Designing an antibody Fv against a bacterial transcriptional regulator

This site on a bacterial transcriptional regulator mixes hydrophobic side chains with exposed backbone and charges of both signs. A binder must cover the greasy parts while supplying partners for the polar groups it takes out of water. All structures and binding effects described here are computed, not measured in a laboratory.

Target: MNPLKPFEERLTSDYLIILDKRIDFSIHTLPIKVTILSTISNETAVFDFMRYFSSYYNLEIINQVDPVVDLYISDFSVSPEVLTSLRINQPIIYVNTRWLESDYVKINDNLAKIARKKFIANKKD

Starting Fv: VH: EVQLVESGGGLIQPGGSLRLSCVVSGFNIDDYRMSWIRQAPGKGLEWVSVIVLGNIINYADSVKGRFTISRDSSQNTLYLQMNSLRAEDTAVYYCARIGTKDQAWGQGTLVTVSS VL: DIQMTQSPSPLSASVGDRVTITCQASQDIKNYLNWYQQKPGKAPKLLIHDAKTLQAGVPSRFSGSGSGTDFTFTISSLQPEDIATYYCQQDYEPPYTFGGGTKVEIK

Computed backbone of the complex, before any changes:
């Protein structure tokens, strides 16, 4: 799956004409700060995530549960009570322990939304 | 009923190692932000380390590389492995469940690093 | 690292006085600021979280204000049982640093 393709379809014709078919979010957006929550090994999940997405998005894997996080990816369920206690209001994507193709689709959809928001914010400056 | 009980403190020579334990009851440590905070005699509070759900772990710069936080879910116990101890590590070490509404602290355990 | 500068320290006041303690962060921490009370020989007690929100059971004479980099903790009418050391702490990002503390004493 091409991570940029769905984003191109959502952009207006003005942006597509200026940017010539593809937006390289890896160099045109502010960093997307991602925290990966895993019961198994964060090291493996981080490696797979970066291998798949780092050529398409400007990504910064961070080791914190704090307001600066843009996106959480979790291989286990987190109750609403725990989310409230930790002040987690950002998007959380729940994935299978073995990241399935459907998980990669969900991750890409959210990264594209966040990248578009950061691209628009950066352009206003 | 929420309780946190620290143990494992004592007197140790510089360069030595100690493992602090914090036995928890009344809640599951995997669901909360669990921290170690220390206080040198007559001094202020110093944050040392945190472990959060999904094995998100952070350390103060002063202990990074020497201290290791961990937990044993089956024993509902938080640990702090302290290696290469220095005189400036001398403090009361508190185990704490950190939250905006429901914080709980242990009584502290004293670690003294002296020749 | 975010430095937390707390003043004054120490502080002496009379029973009934309004006591004000300030805390300054080295960068914008929004409202992620806690206030703790610690009495001798005891673990710290959280009084205020999110800069302004009192914990359950904390007397209304305690209050907090501020956002961004400048924060204030106030005891509207100092009582004898308020003799303690007070700490601010940011919980915006690690390391979750404390201020240096303000020891409050009765004149």

Numbering runs sequentially along each chain rather than following an antibody scheme. Residues marked VH or VL belong to the binder, and all others to the target. Each step is compared with the parent, the best design so far.

VL P94L may make the binder far less potent than the parent, which is still the starting design. VL Pro94, in CDR-L3, rests against Gln64. With leucine, no reliable binding mode emerges, perhaps because a larger hydrophobic group fits poorly beside this polar loop.

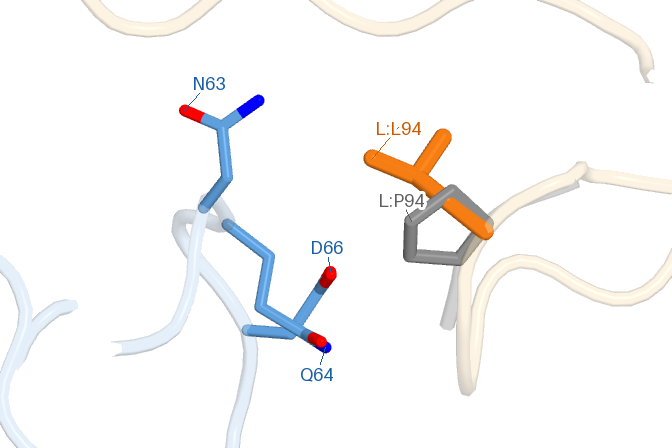
VL P94L on the parent's pose near Asn63, Gln64 and Asp66, with the old side chain gray, the new one orange and target residues blue. Each close-up shows one of several predicted models, with close polar atoms joined by dashes; the text counts only contacts that most of the models share.

Computationally, VL Y32F + Y96V binds much less favorably than the parent. VL Tyr32 in CDR-L1 lies against Pro67 and Arg87, while VL Tyr96 in CDR-L3 touches and hydrogen-bonds to Asp66. Valine cannot make that bond, a plausible cost, but the variant's placement is uncertain and either mutation could be responsible.

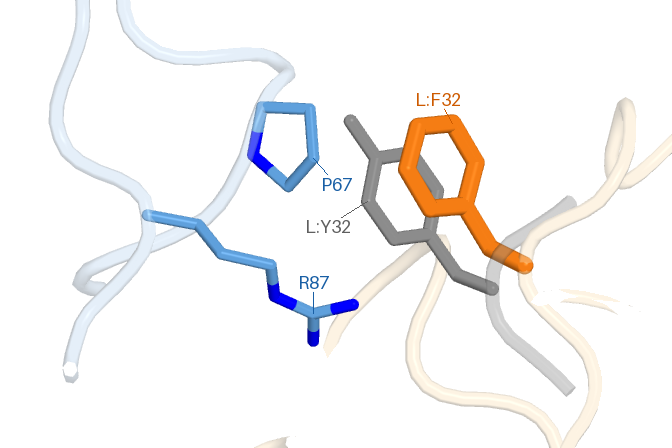
VL Y32F on the parent's pose, beside Pro67 and Arg87.

VH D31Q + N58Q is expected to lower affinity sharply. VH Asp31 in CDR-H1 only grazes Val82, whereas VH Asn58 in CDR-H2 hydrogen-bonds to the Asn63 backbone. Glutamine's extra carbon may misplace the amide, though with two mutations and no dependable complex, that is a guess.

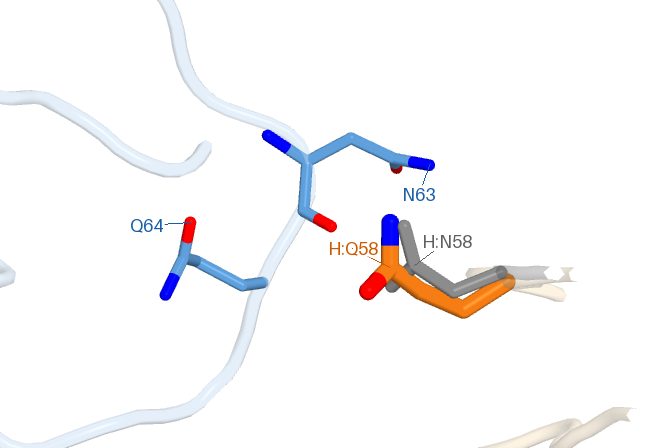
VH N58Q on the parent's pose, near Asn63 and Gln64.

Once VH N58S is introduced, the Fv becomes a much weaker binder in the prediction, with no settled orientation. Serine can form hydrogen bonds but may be too short to reach the Asn63 backbone. Together with the glutamine variant, this suggests that the position needs asparagine's particular geometry.

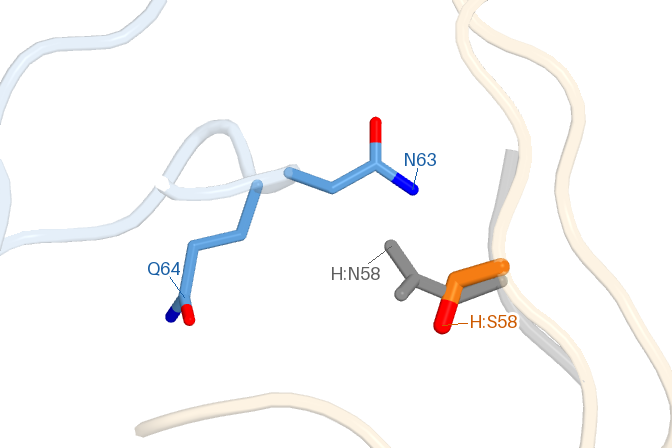
VH N58S on the parent's pose, near Asn63 and Gln64.

VH D31S + L53Y may leave the binder far less potent than the parent. VH Leu53 in CDR-H2 nestles among Leu37, Phe76 and Leu86, and a rigid tyrosine ring might crowd that hydrophobic patch. The new arrangement is unresolved, however, and the loss of VH Asp31 could also matter.

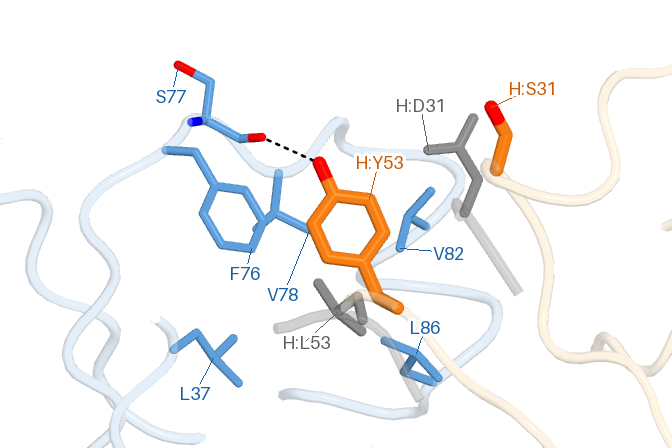
VH D31S + L53Y, with Leu37, Phe76, Val82 and Leu86 among the target residues shown.

In the calculations, VL E93D compares very unfavorably with the parent and finds no convincing fit. VL Glu93 in CDR-L3 merely brushes Gln64 and Asp66, so its contacts do not explain a loss this large. Possibly the shorter side chain holds its negative charge awkwardly close to Asp66.

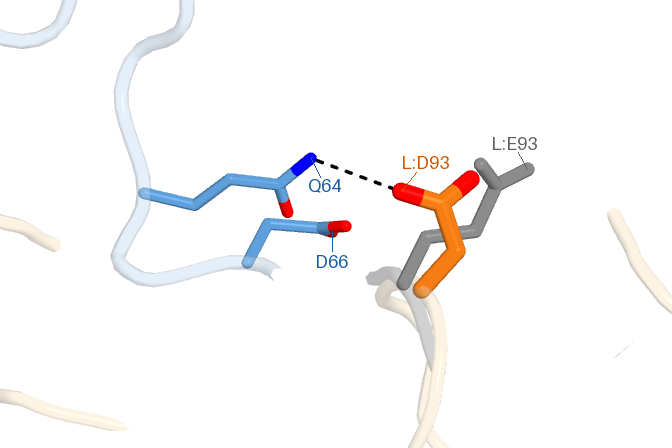
VL E93D beside Gln64 and Asp66.

VH D31S + VL D91Y is expected to reduce affinity greatly. VL Asp91 in CDR-L3 forms a salt bridge with Arg87, which a bulky, neutral tyrosine cannot reproduce. That is the likelier cause, but the complex is poorly defined and the mutation near Val82 is never tested alone.

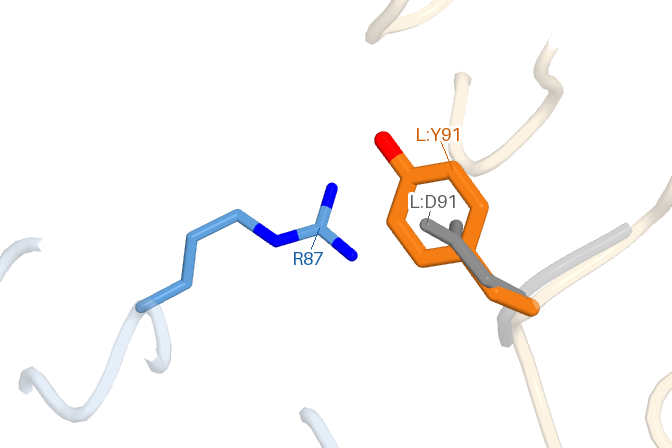
VL D91Y on the parent's pose, next to Arg87.

With VH L53K + I56T, the Fv is predicted to become a far weaker binder, and its docking is unclear. VH Ile56 in CDR-H2 spans Thr35, Leu37, Asn63, Gln64 and Val65. Threonine offers less nonpolar surface there, and lysine brings a charge to the patch VH Leu53 covers. Either could undermine hydrophobic burial.

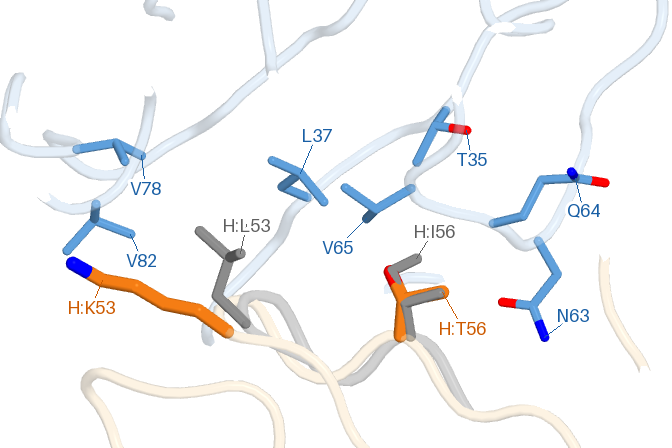
VH L53K + I56T on the parent's pose, near Thr35, Leu37, Gln64, Val65 and Val82.

VH G99S + VL E93S may make the binder more potent, and this variant becomes the parent. VH position 99, in CDR-H3, has no lasting target contact as glycine or serine. VL Ser93 still skims Gln64 but no longer Asp66. Removing an acid near Asp66 could relieve repulsion, which fits the aspartate result, although VH Ser99 might instead help by shaping its loop.

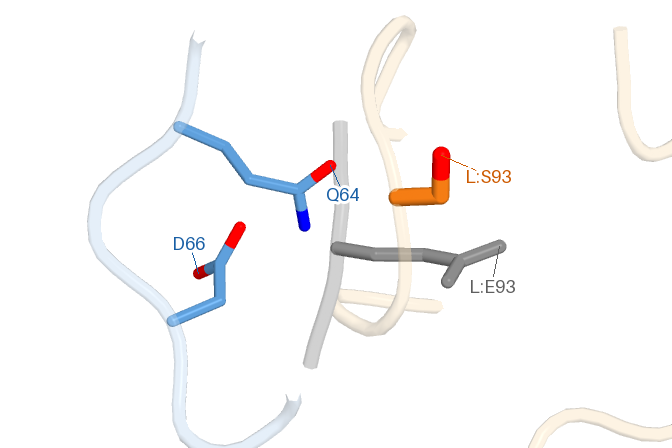
VL E93S beside Gln64 and Asp66.

Computationally, VL Y96R binds far less favorably than this new parent. Arginine might seem a natural partner for Asp66, yet it yields no trustworthy complex. As with the earlier valine, the ring and hydroxyl that meet Asp66 are gone, suggesting that their shape matters more than an opposite charge.

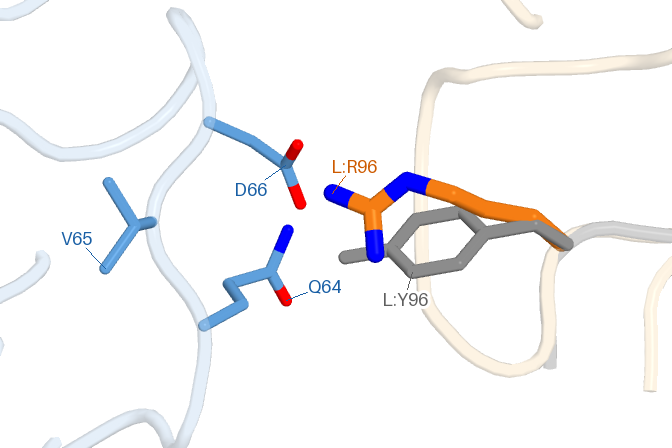
VL Y96R on the parent's pose, near Gln64, Val65 and Asp66.

VH N55L is expected to raise affinity, and it is carried forward. VH Asn55 in CDR-H2 hydrogen-bonds to the Ser38 backbone. Leucine gives up that bond and lies against Ser38 and Phe76, while VH Leu53 loses its own contact with Phe76. Covering the aromatic ring from this position seems to be worth more than the polar bond.

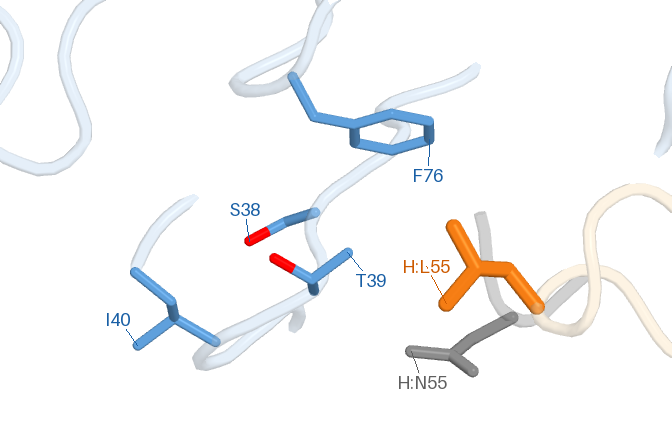
VH N55L among Ser38, Thr39, Ile40 and Phe76.

Once VH V52F is introduced, the modelled Fv becomes a much weaker binder and cannot be placed with confidence. VH Val52 in CDR-H2 sits against Val65 and Leu86. Phenylalanine is also hydrophobic, so the likely problem is too little room for its ring.

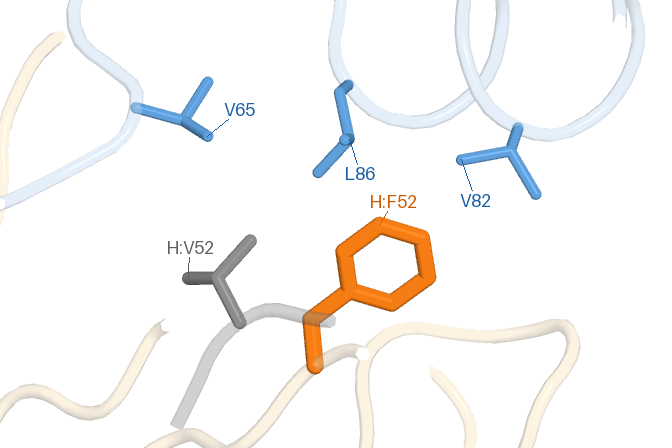
VH V52F near Val65, Val82 and Leu86.

VL P94S may render the binder more potent, and it joins the parent. Proline only rests on Gln64, whereas serine hydrogen-bonds to Gln64 and Asp66 and adds a bond from its backbone to Asp66. Proline lacks a backbone NH, and leucine has one but no hydroxyl, so a small polar residue appears to suit this spot. Elsewhere, VH Arg33 gains a hydrogen bond to the Leu86 backbone, and VL Tyr32 and VL Tyr92 pick up contacts with Arg87 and Pro67, respectively.

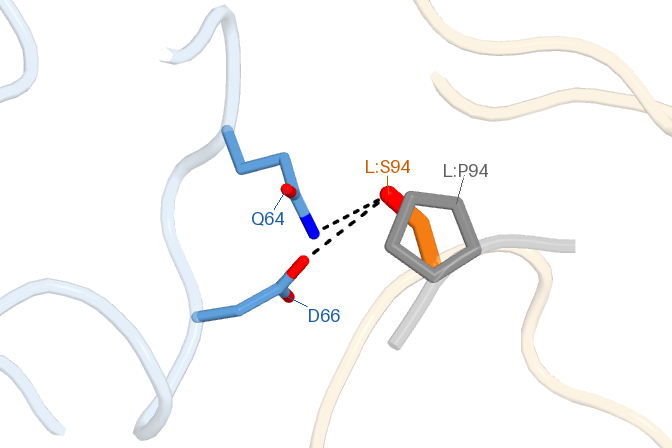
VL P94S beside Gln64 and Asp66.

Computationally, VL D91E binds comparably to the parent and is not kept. Glutamate preserves the salt bridge with Arg87, suggesting that charge matters more here than exact length.

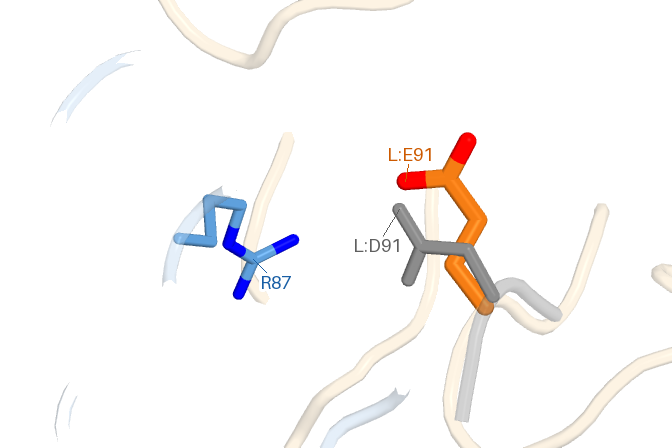
VL D91E next to Arg87.

The best design overall carries VH N55L + G99S and VL E93S + P94S. It is predicted to bind far better than the starting Fv, with a confidently modelled interface.

Final Fv: VH: EVQLVESGGGLIQPGGSLRLSCVVSGFNIDDYRMSWIRQAPGKGLEWVSVIVLGLIINYADSVKGRFTISRDSSQNTLYLQMNSLRAEDTAVYYCARISTKDQAWGQGTLVTVSS VL: DIQMTQSPSPLSASVGDRVTITCQASQDIKNYLNWYQQKPGKAPKLLIHDAKTLQAGVPSRFSGSGSGTDFTFTISSLQPEDIATYYCQQDYSSPYTFGGGTKVEIK

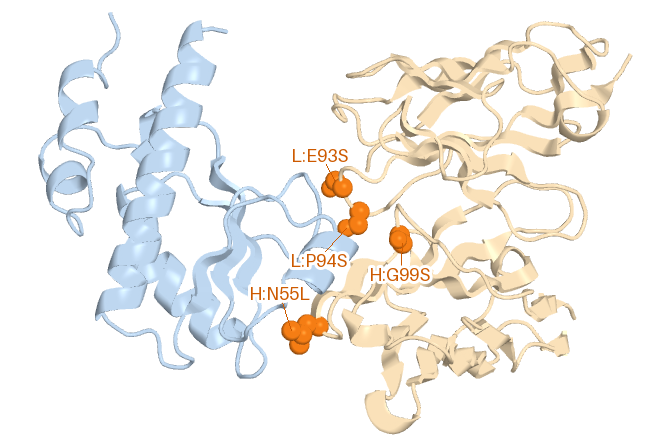
The final complex, with the target pale blue, the binder pale orange and side chains that differ from the start as orange spheres.

On the hydrophobic side of this site, the predictions favor aliphatic residues of moderate size. VH Val52 and VH Leu53 cover Leu86, VH Leu55 meets Phe76 and Thr39, and VH Ile56 spans Leu37 and Val65. Aromatic or polar replacements fare poorly where tried, though only VH V52F is tested alone.

Along the loop from Asn63 to Val68, the predictions favor precisely placed hydrogen bonds. These come from VH Asn58 and the VH Ile57 backbone at Asn63, serines at VL 93 and 94 at Gln64, and VL Ser94 and VL Tyr96 at Asp66. VH Arg33 pairs with Asp66 and bonds to the Val65 and Leu86 backbones, while VL Tyr32 and VL Tyr92 cover Pro67. Arg87 is met by two acids, VL Asp50 and either aspartate or glutamate at VL 91.

The predictions argue against bulk at VH 52 and VL 94, aspartate at VL 93, replacing VH Asn58 or VL Tyr96, and probably any loss of negative charge at VL 91.